Changing a minibinder against NrdH-redoxin

The target is NrdH-redoxin from a Candidatus Diapherotrites archaeon.

Target sequence: MGAIVYSIPNCAKCRAAKALLKRLGVEYEEFDVMADKEKAKEMVEKRRAVRTEDSKEVSLPVLDINGIIVEGFDRAKIEEAVKNTT

Starting minibinder: DNLTESDIRFLKELKEVYESEGKEENFMRLFEEAGFKSKEEFKAHLKRLYEKLEKAKRELPKYAKYIDELMIIIEIFIAFLQ

All structures and binding effects described here are predicted by computation, and none has been measured.

What happens when the binder takes Tyr50→Phe and Glu75→Leu? Tyr50 only grazes the target's Arg48, while Glu75, on the fourth helix, lies against Val44 and Val58 and forms salt bridges with Arg47 and Arg48. Predicted affinity stays about the same, so the starting sequence remains the working design. The binder shifts, placing Phe50 against the target's Arg47 and Val58, and Leu75 against Val58 and Ser59. New contacts with Ile8 and Lys13 may offset those lost at Lys37, Ala40 and Lys41.

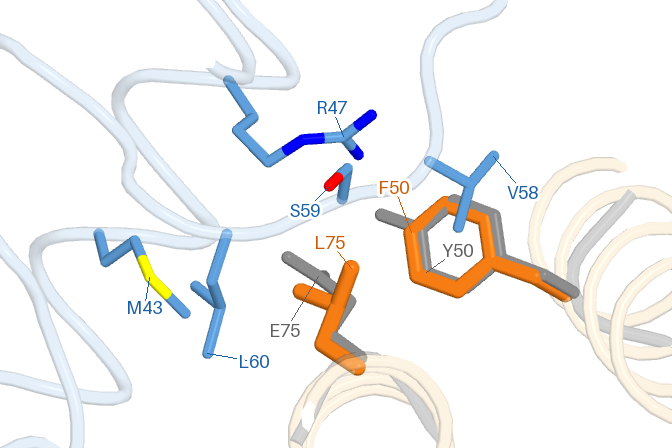
Glu75→Leu and Tyr50→Phe near the target's Arg47, Val58 and Ser59, with the old binder laid onto the new pose, old side chains gray, new ones orange and target residues blue. These views use one predicted model apiece and draw its polar contacts as dashes; only those that persist from model to model count as bonds in the text.

Suppose Glu75→Leu comes with Glu51→Asp instead, where Glu51, on the binder's third helix, has no steady target contact? This candidate is predicted to strengthen binding and becomes the working design. Asp51 forms a salt bridge with the target's Lys56, and Leu75 settles among Val44, Val58 and Lys56. Leucine plausibly suits these valines and the lysine's hydrocarbon stem, although neither change is tested alone.

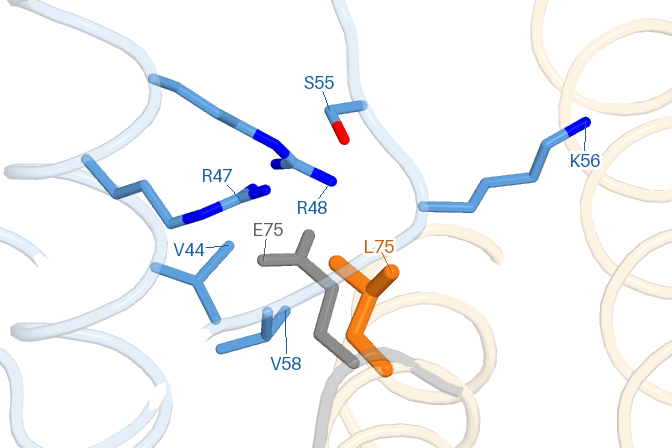
Glu75→Leu with the target's Val44, Arg47, Arg48, Lys56 and Val58.

How does Tyr50→Phe fare now, alongside Ile78→Arg? The binder's Tyr50 hydrogen-bonds to the target's Arg48 and Asp54 and leans on Lys56, while Ile78 just brushes Lys56 and Glu57. Predicted affinity decreases. Arg78 gains a salt bridge with Glu57 and a hydrogen bond to the Val58 backbone, but the binder shifts again and loses contacts with Val33, Met34 and Lys37. Those losses, with the missing tyrosine hydroxyl, may outweigh the gains.

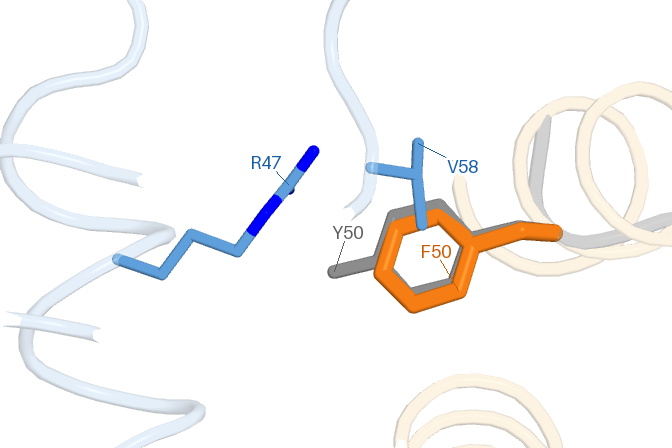
Tyr50→Phe with the target's Arg47 and Val58, the old binder laid onto the new pose.

What about Tyr50→Asp with Gln82→Leu? The first replaces the same tyrosine, and the second the binder's terminal residue, which hydrogen-bonds to the target's Glu57. The pair is predicted to destabilize the complex severely, and no reliable binding arrangement emerges. Aspartate might be repelled by the target's Asp54, and leucine's side chain cannot hydrogen-bond, but without a structure these are conjectures.

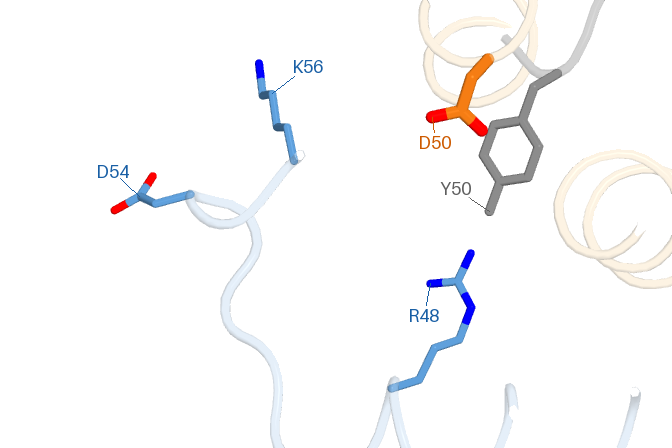
Tyr50→Asp with the target's Arg48, Asp54 and Lys56.

What follows from Glu19→Gln and Glu54→Ile? Glu19, on the binder's first helix, forms a salt bridge with the target's Lys37, while Glu54 sits near the like-charged Asp54. Predicted affinity decreases sharply, and the binder's placement becomes uncertain. Any relief from repulsion may be too small to repay the lost salt bridge, or isoleucine may itself fit poorly.

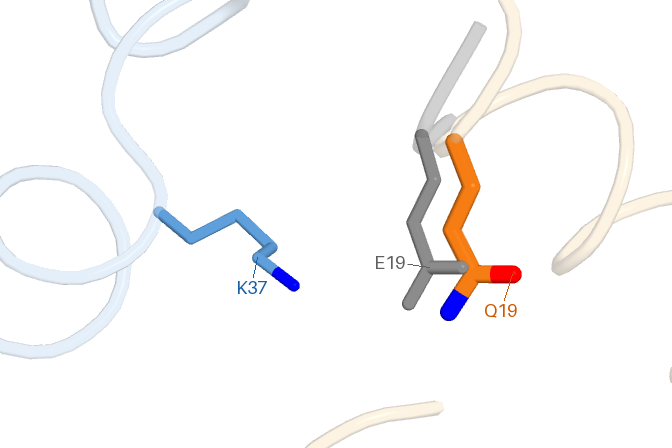
Glu19→Gln with the target's Lys37.

Now take Asp68→Asn and Leu75→Phe, both on the binder's fourth helix: what should we expect? Asp68 pairs with the target's Arg48, and Leu75 sits among Val44, Lys56 and Val58. Binding is predicted to weaken greatly, with no dependable model of the complex. Asparagine gives up the charge, and a rigid ring may be too bulky for the leucine's space. Either could be responsible.

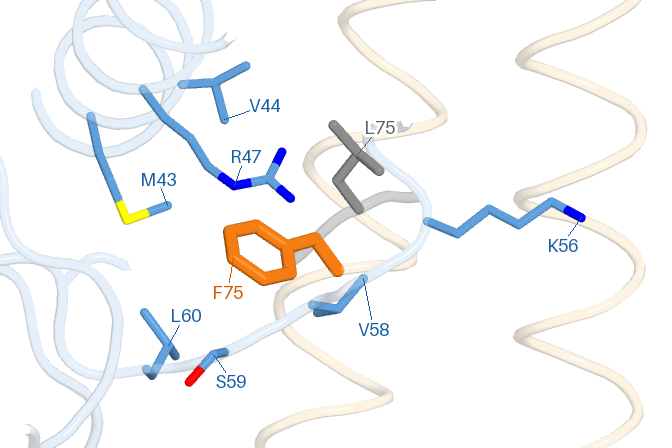
Leu75→Phe with the target's Val44, Lys56, Val58 and neighboring residues.

How do Lys43→Leu and Ala79→Glu compare with the working design? The binder's Lys43 makes only glancing contact with the target's Glu57, whereas Ala79 rests against Val58 and Leu60. This candidate is predicted to destabilize the complex substantially, leaving no trustworthy pose. A likely cost is forcing a longer, charged side chain against hydrophobic residues, though removing the lysine could matter too.

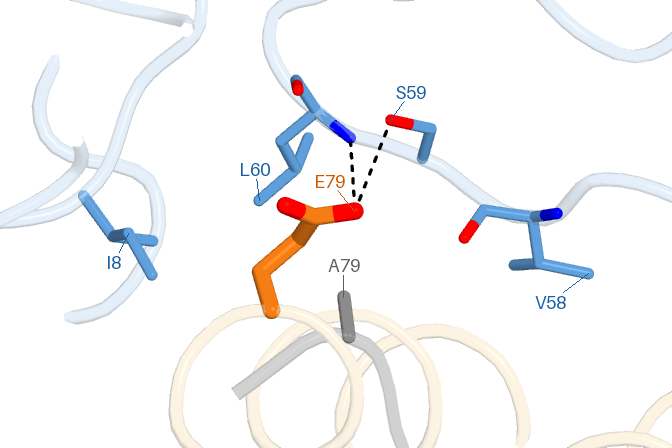
Ala79→Glu with the target's Ile8, Val58, Ser59 and Leu60.

Where do Lys47→Gln and Phe77→Met lead? The binder's Lys47 lies along the target's Lys56 and forms a salt bridge with Glu57, and Phe77 touches Met34. Predicted affinity decreases. Gln47 finds a hydrogen bond to the Val58 backbone, while Met77 has no lasting contact. One neutral hydrogen bond apparently does not replace both a charge pair and an aromatic contact.

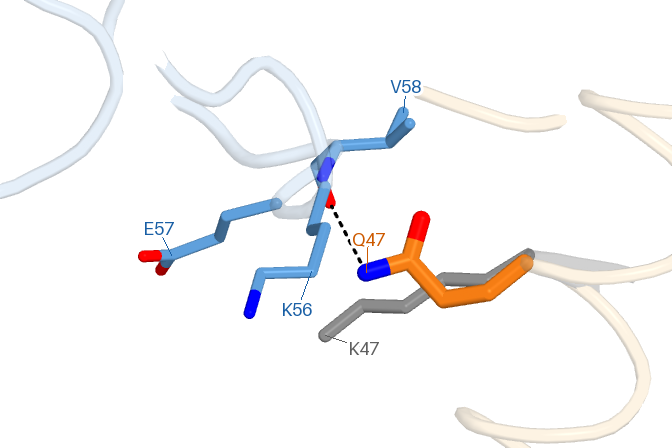
Lys47→Gln with the target's Lys56, Glu57 and Val58, the old binder laid onto the new pose.

What if Glu54→Ile returns, this time with Asp51→Val? The binder's Glu54 is still near the target's Asp54, and Asp51 is paired with Lys56. The changes are predicted to weaken binding drastically, and the model cannot place the binder with confidence. A salt bridge is sacrificed, and two beta-branched residues may sit poorly in the third helix.

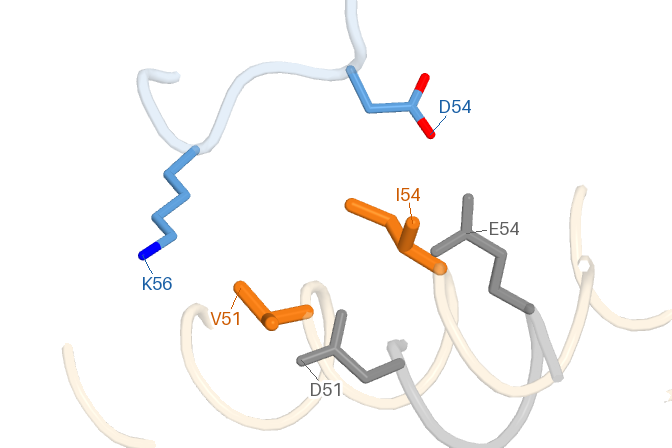
Asp51→Val and Glu54→Ile with the target's Asp54 and Lys56.

Consider Ala79→Phe with Gln82→Met at the binder's far end: how does the complex respond? Ala79 meets the target's Val58 and Leu60, and Gln82 hydrogen-bonds to Glu57. Predicted affinity decreases steeply, again without a credible arrangement. Phenylalanine is hydrophobic, so this result and the earlier glutamate together suggest limited room at position 79, although both candidates carry a second change.

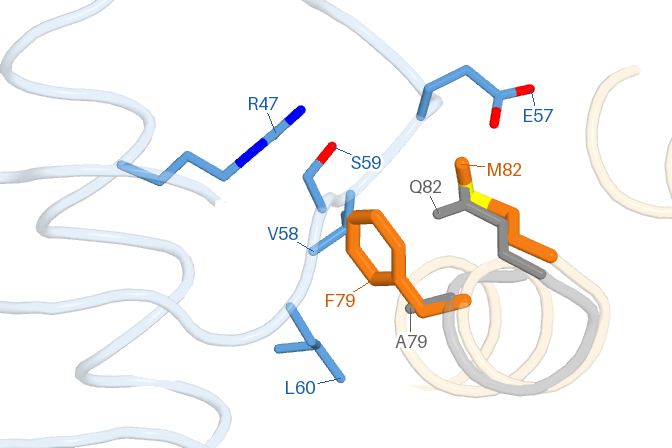
Ala79→Phe and Gln82→Met with the target's Glu57, Val58 and Leu60, the candidate laid onto the working design's pose.

What comes of Phe27→Leu and Ile76→Val? Phe27, on the binder's second helix, has no steady target contact, while Ile76 touches the target's Val33, Met34 and Ala40. The pair is predicted to stabilize the complex, and both changes enter the working design. Leu27 also makes no steady contact, Val76 keeps Val33 and Met34, and the binder's Tyr18 now reaches Met34. Smaller side chains may let the helices settle differently, but the contacts do not clearly explain the gain.

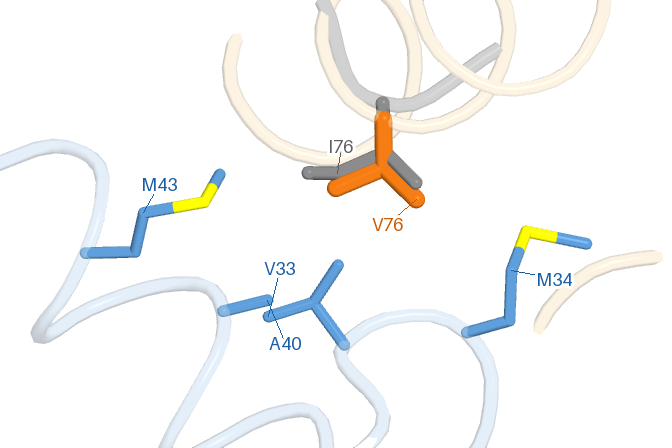
Ile76→Val with the target's Val33, Met34, Ala40 and Met43.

And Tyr50→Phe combined with Glu54→Lys? In this working design, Tyr50 rests on the target's Lys56, and Glu54 has no consistent partner. Binding is predicted to weaken markedly, and the pose is unresolved. The new lysine might be repelled by the target's Arg48 and Lys56, though the lost hydroxyl could also contribute.

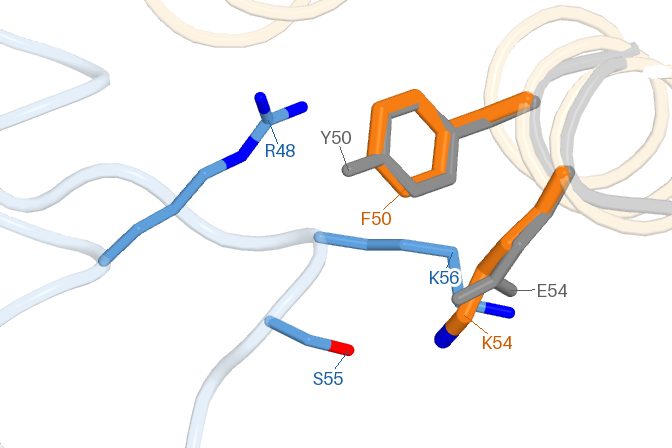
Tyr50→Phe and Glu54→Lys with the target's Arg48, Ser55 and Lys56, the candidate laid onto the working design's pose.

Neither of the binder's Lys15 and Lys43 now contacts the target steadily, so what do Lys15→Tyr and Lys43→Arg do? Predicted affinity increases, and this candidate becomes the working design. Arg43 forms a salt bridge with the target's Glu57, perhaps through its longer reach, and Tyr15 skims Lys37. The binder's Tyr18 also gains a hydrogen bond to the Lys37 backbone, and Glu24 meets Pro9. The benefit could come from either change.

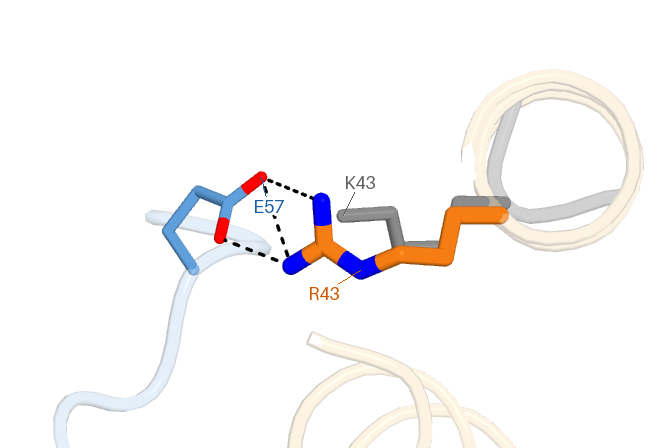
Lys43→Arg with the target's Glu57.

What is the effect of Asp51→Asn with Ile72→Glu? Asp51 holds its salt bridge with the target's Lys56, and Ile72, on the fourth helix, lies against Ala40, Lys41 and Val44. They are predicted to destabilize the complex strongly. Asn51 hardly reaches Lys56, and although Glu72 hydrogen-bonds to the Lys41 backbone, the binder's Tyr18 loses its hold on Val33, Met34 and the Lys37 backbone. The likely costs are a lost charge pair and a carboxylate on a largely nonpolar patch.

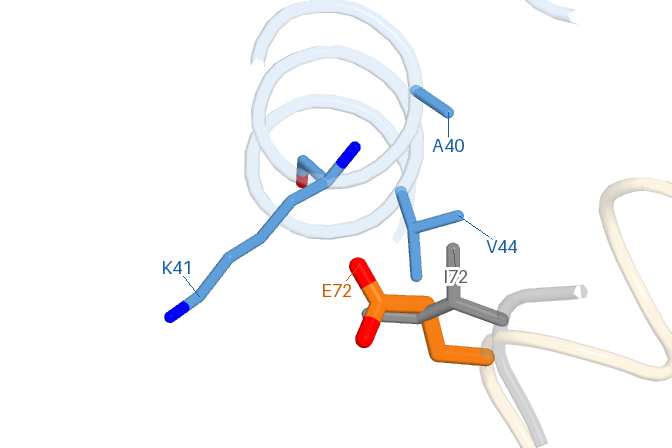
Ile72→Glu with the target's Ala40, Lys41 and Val44.

How about Glu24→Lys and Glu69→Phe? The binder's Glu24 touches the target's Pro9, and Glu69 lies along Lys37, forming a salt bridge. Predicted affinity decreases by a wide margin, and no convincing complex appears. Perhaps the ring fits badly, or the shift toward positive charge suits this lysine-bearing surface poorly; the cause remains open.

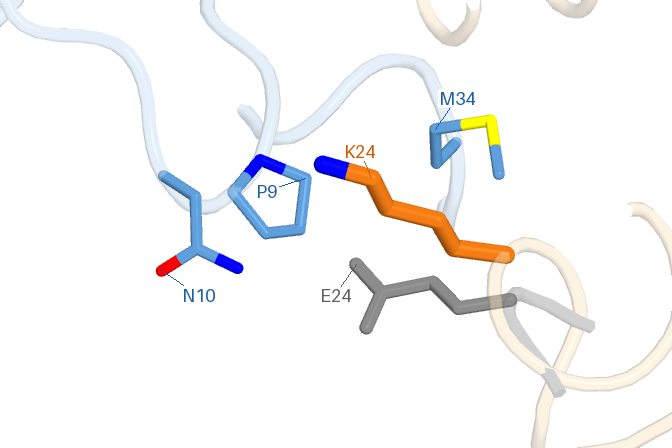
Glu24→Lys with the target's Pro9, Asn10 and Met34, the candidate laid onto the working design's pose.

What if two binder side chains are shortened, through Lys47→Ala and Glu69→Asp? Lys47 touches the target's Lys56 and pairs with Glu57, while Glu69 pairs with Lys37. This is predicted to weaken binding. Ala47 still touches Lys56 but cannot form a salt bridge, and Asp69 keeps its charge pair but no longer lies along Lys37. As with glutamine at position 47, losing the link to Glu57 is a plausible cost.

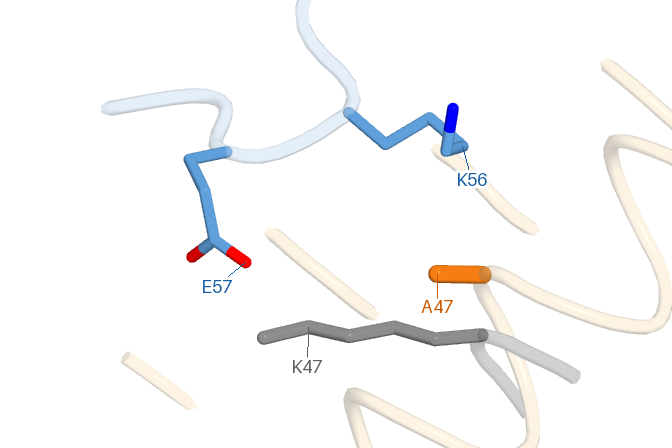
Lys47→Ala with the target's Lys56 and Glu57.

How should we judge Tyr18→Phe with Glu69→Met? The binder's Tyr18 touches the target's Met34 and Lys37 and hydrogen-bonds to the Val33 and Lys37 backbones, and Glu69 has its salt bridge with Lys37. The candidate is predicted to strengthen binding, and it takes over as the working design. Phe18 retains the nonpolar contacts, Met69 stretches along Lys37 and Lys41, and the binder's Tyr15 now hydrogen-bonds to Lys37. Flexible methionine may cover the lysines' hydrocarbon stems in a way that aspartate and phenylalanine cannot, though its share of the gain is unknown.

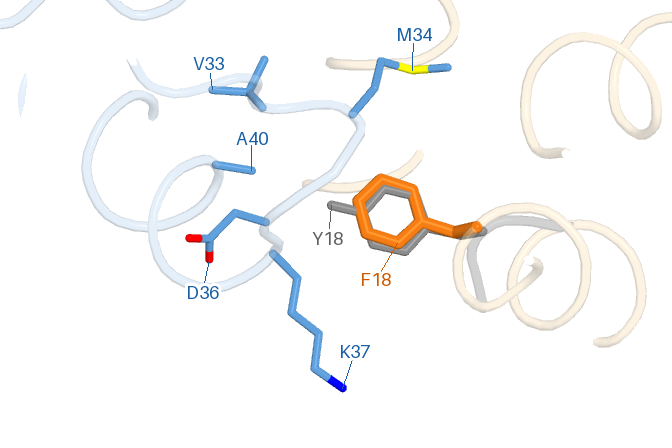
Tyr18→Phe with the target's Val33, Met34, Asp36, Lys37 and Ala40.

What do Lys47→Gly and Ile72→Val bring? The binder's Lys47 still pairs with the target's Glu57, and Ile72 still meets Ala40, Lys41 and Val44. Predicted affinity decreases. Val72 keeps the same partners, but Gly47 loses the salt bridge and scarcely contacts Lys56. Glycine also tends to loosen helices, so position 47 is a reasonable suspect.

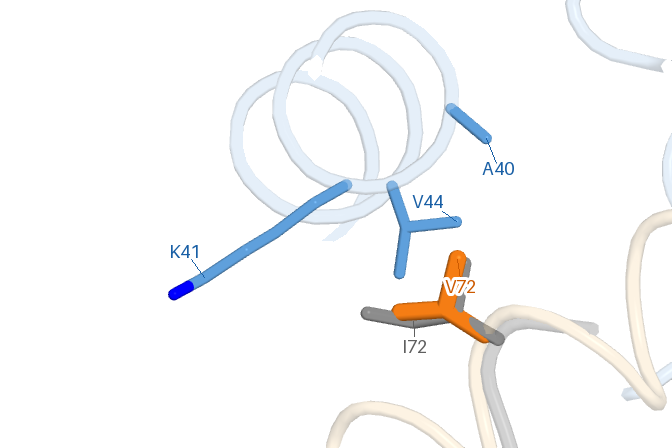
Ile72→Val with the target's Ala40, Lys41 and Val44.

And if Ile72→Val is paired with Ile78→Arg, where the binder's Ile78 lightly touches the target's Lys56 and Glu57? This combination is predicted to destabilize the complex considerably. Val72 again keeps its neighbors. Arg78 hydrogen-bonds to the Lys56 backbone and pairs with Glu57, while the binder's Lys47 loses its own salt bridge there. The arginine may merely displace an existing partner and crowd positive charges together, although a cost from valine cannot be excluded.

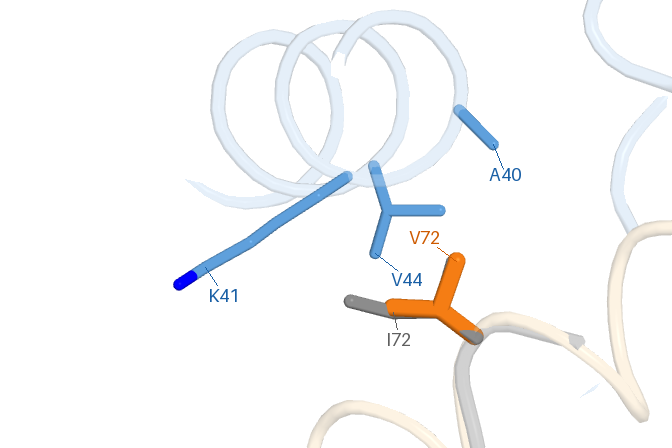
Ile72→Val, made together with Ile78→Arg, beside the target's Ala40, Lys41 and Val44.

The best design overall therefore carries Lys15→Tyr, Tyr18→Phe, Phe27→Leu, Lys43→Arg, Glu51→Asp, Glu69→Met, Glu75→Leu and Ile76→Val. Its predicted affinity is far higher than that of the start, and its interface is modelled with confidence.

Final sequence: DNLTESDIRFLKELYEVFESEGKEENLMRLFEEAGFKSKEEFRAHLKRLYDKLEKAKRELPKYAKYIDMLMIIILVFIAFLQ

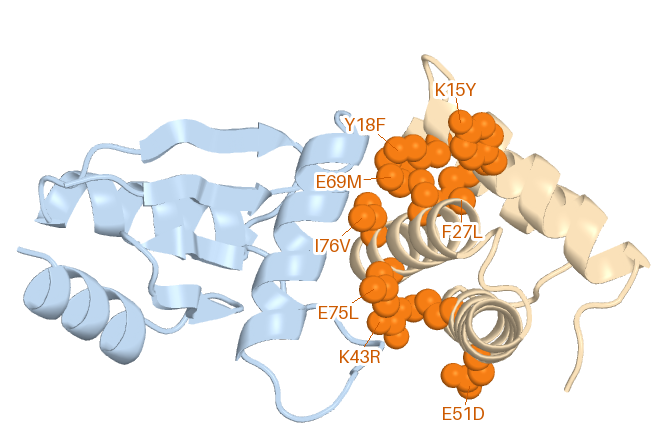
The whole final complex, with the target pale blue, the binder pale orange and the side chains that differ from the start as orange spheres.

So what does this target want from a binder? The predictions favor a fourth helix with a hydrophobic face of carefully matched sizes: Met69 along the target's Lys37 and Lys41, Ile72 on Ala40 and Val44, Leu75 between Val44 and Val58, Val76 on Val33 and Met34, and small Ala79 against Val58 and Leu60. The binder's aromatic Phe18, Phe77 and Phe80 gather around the target's Met34.

Around that face, they favor complementary charges: the binder's Arg43 and Lys47 for the target's Glu57, Asp51 for Lys56, Asp68 for Arg48, and Glu19 for Lys37. Tyrosines at binder positions 15 and 50 add hydrogen bonds to Lys37 and Asp54.

Since every change comes with a partner, the cautions are inferences. The predictions argue against large rings at binder positions 69, 75 and 79, acids at 72 and 79, arginine at 78, and removing the charge at 47 or 51. Replacing Glu54 is also disfavored in every candidate that does so, despite the like charge nearby.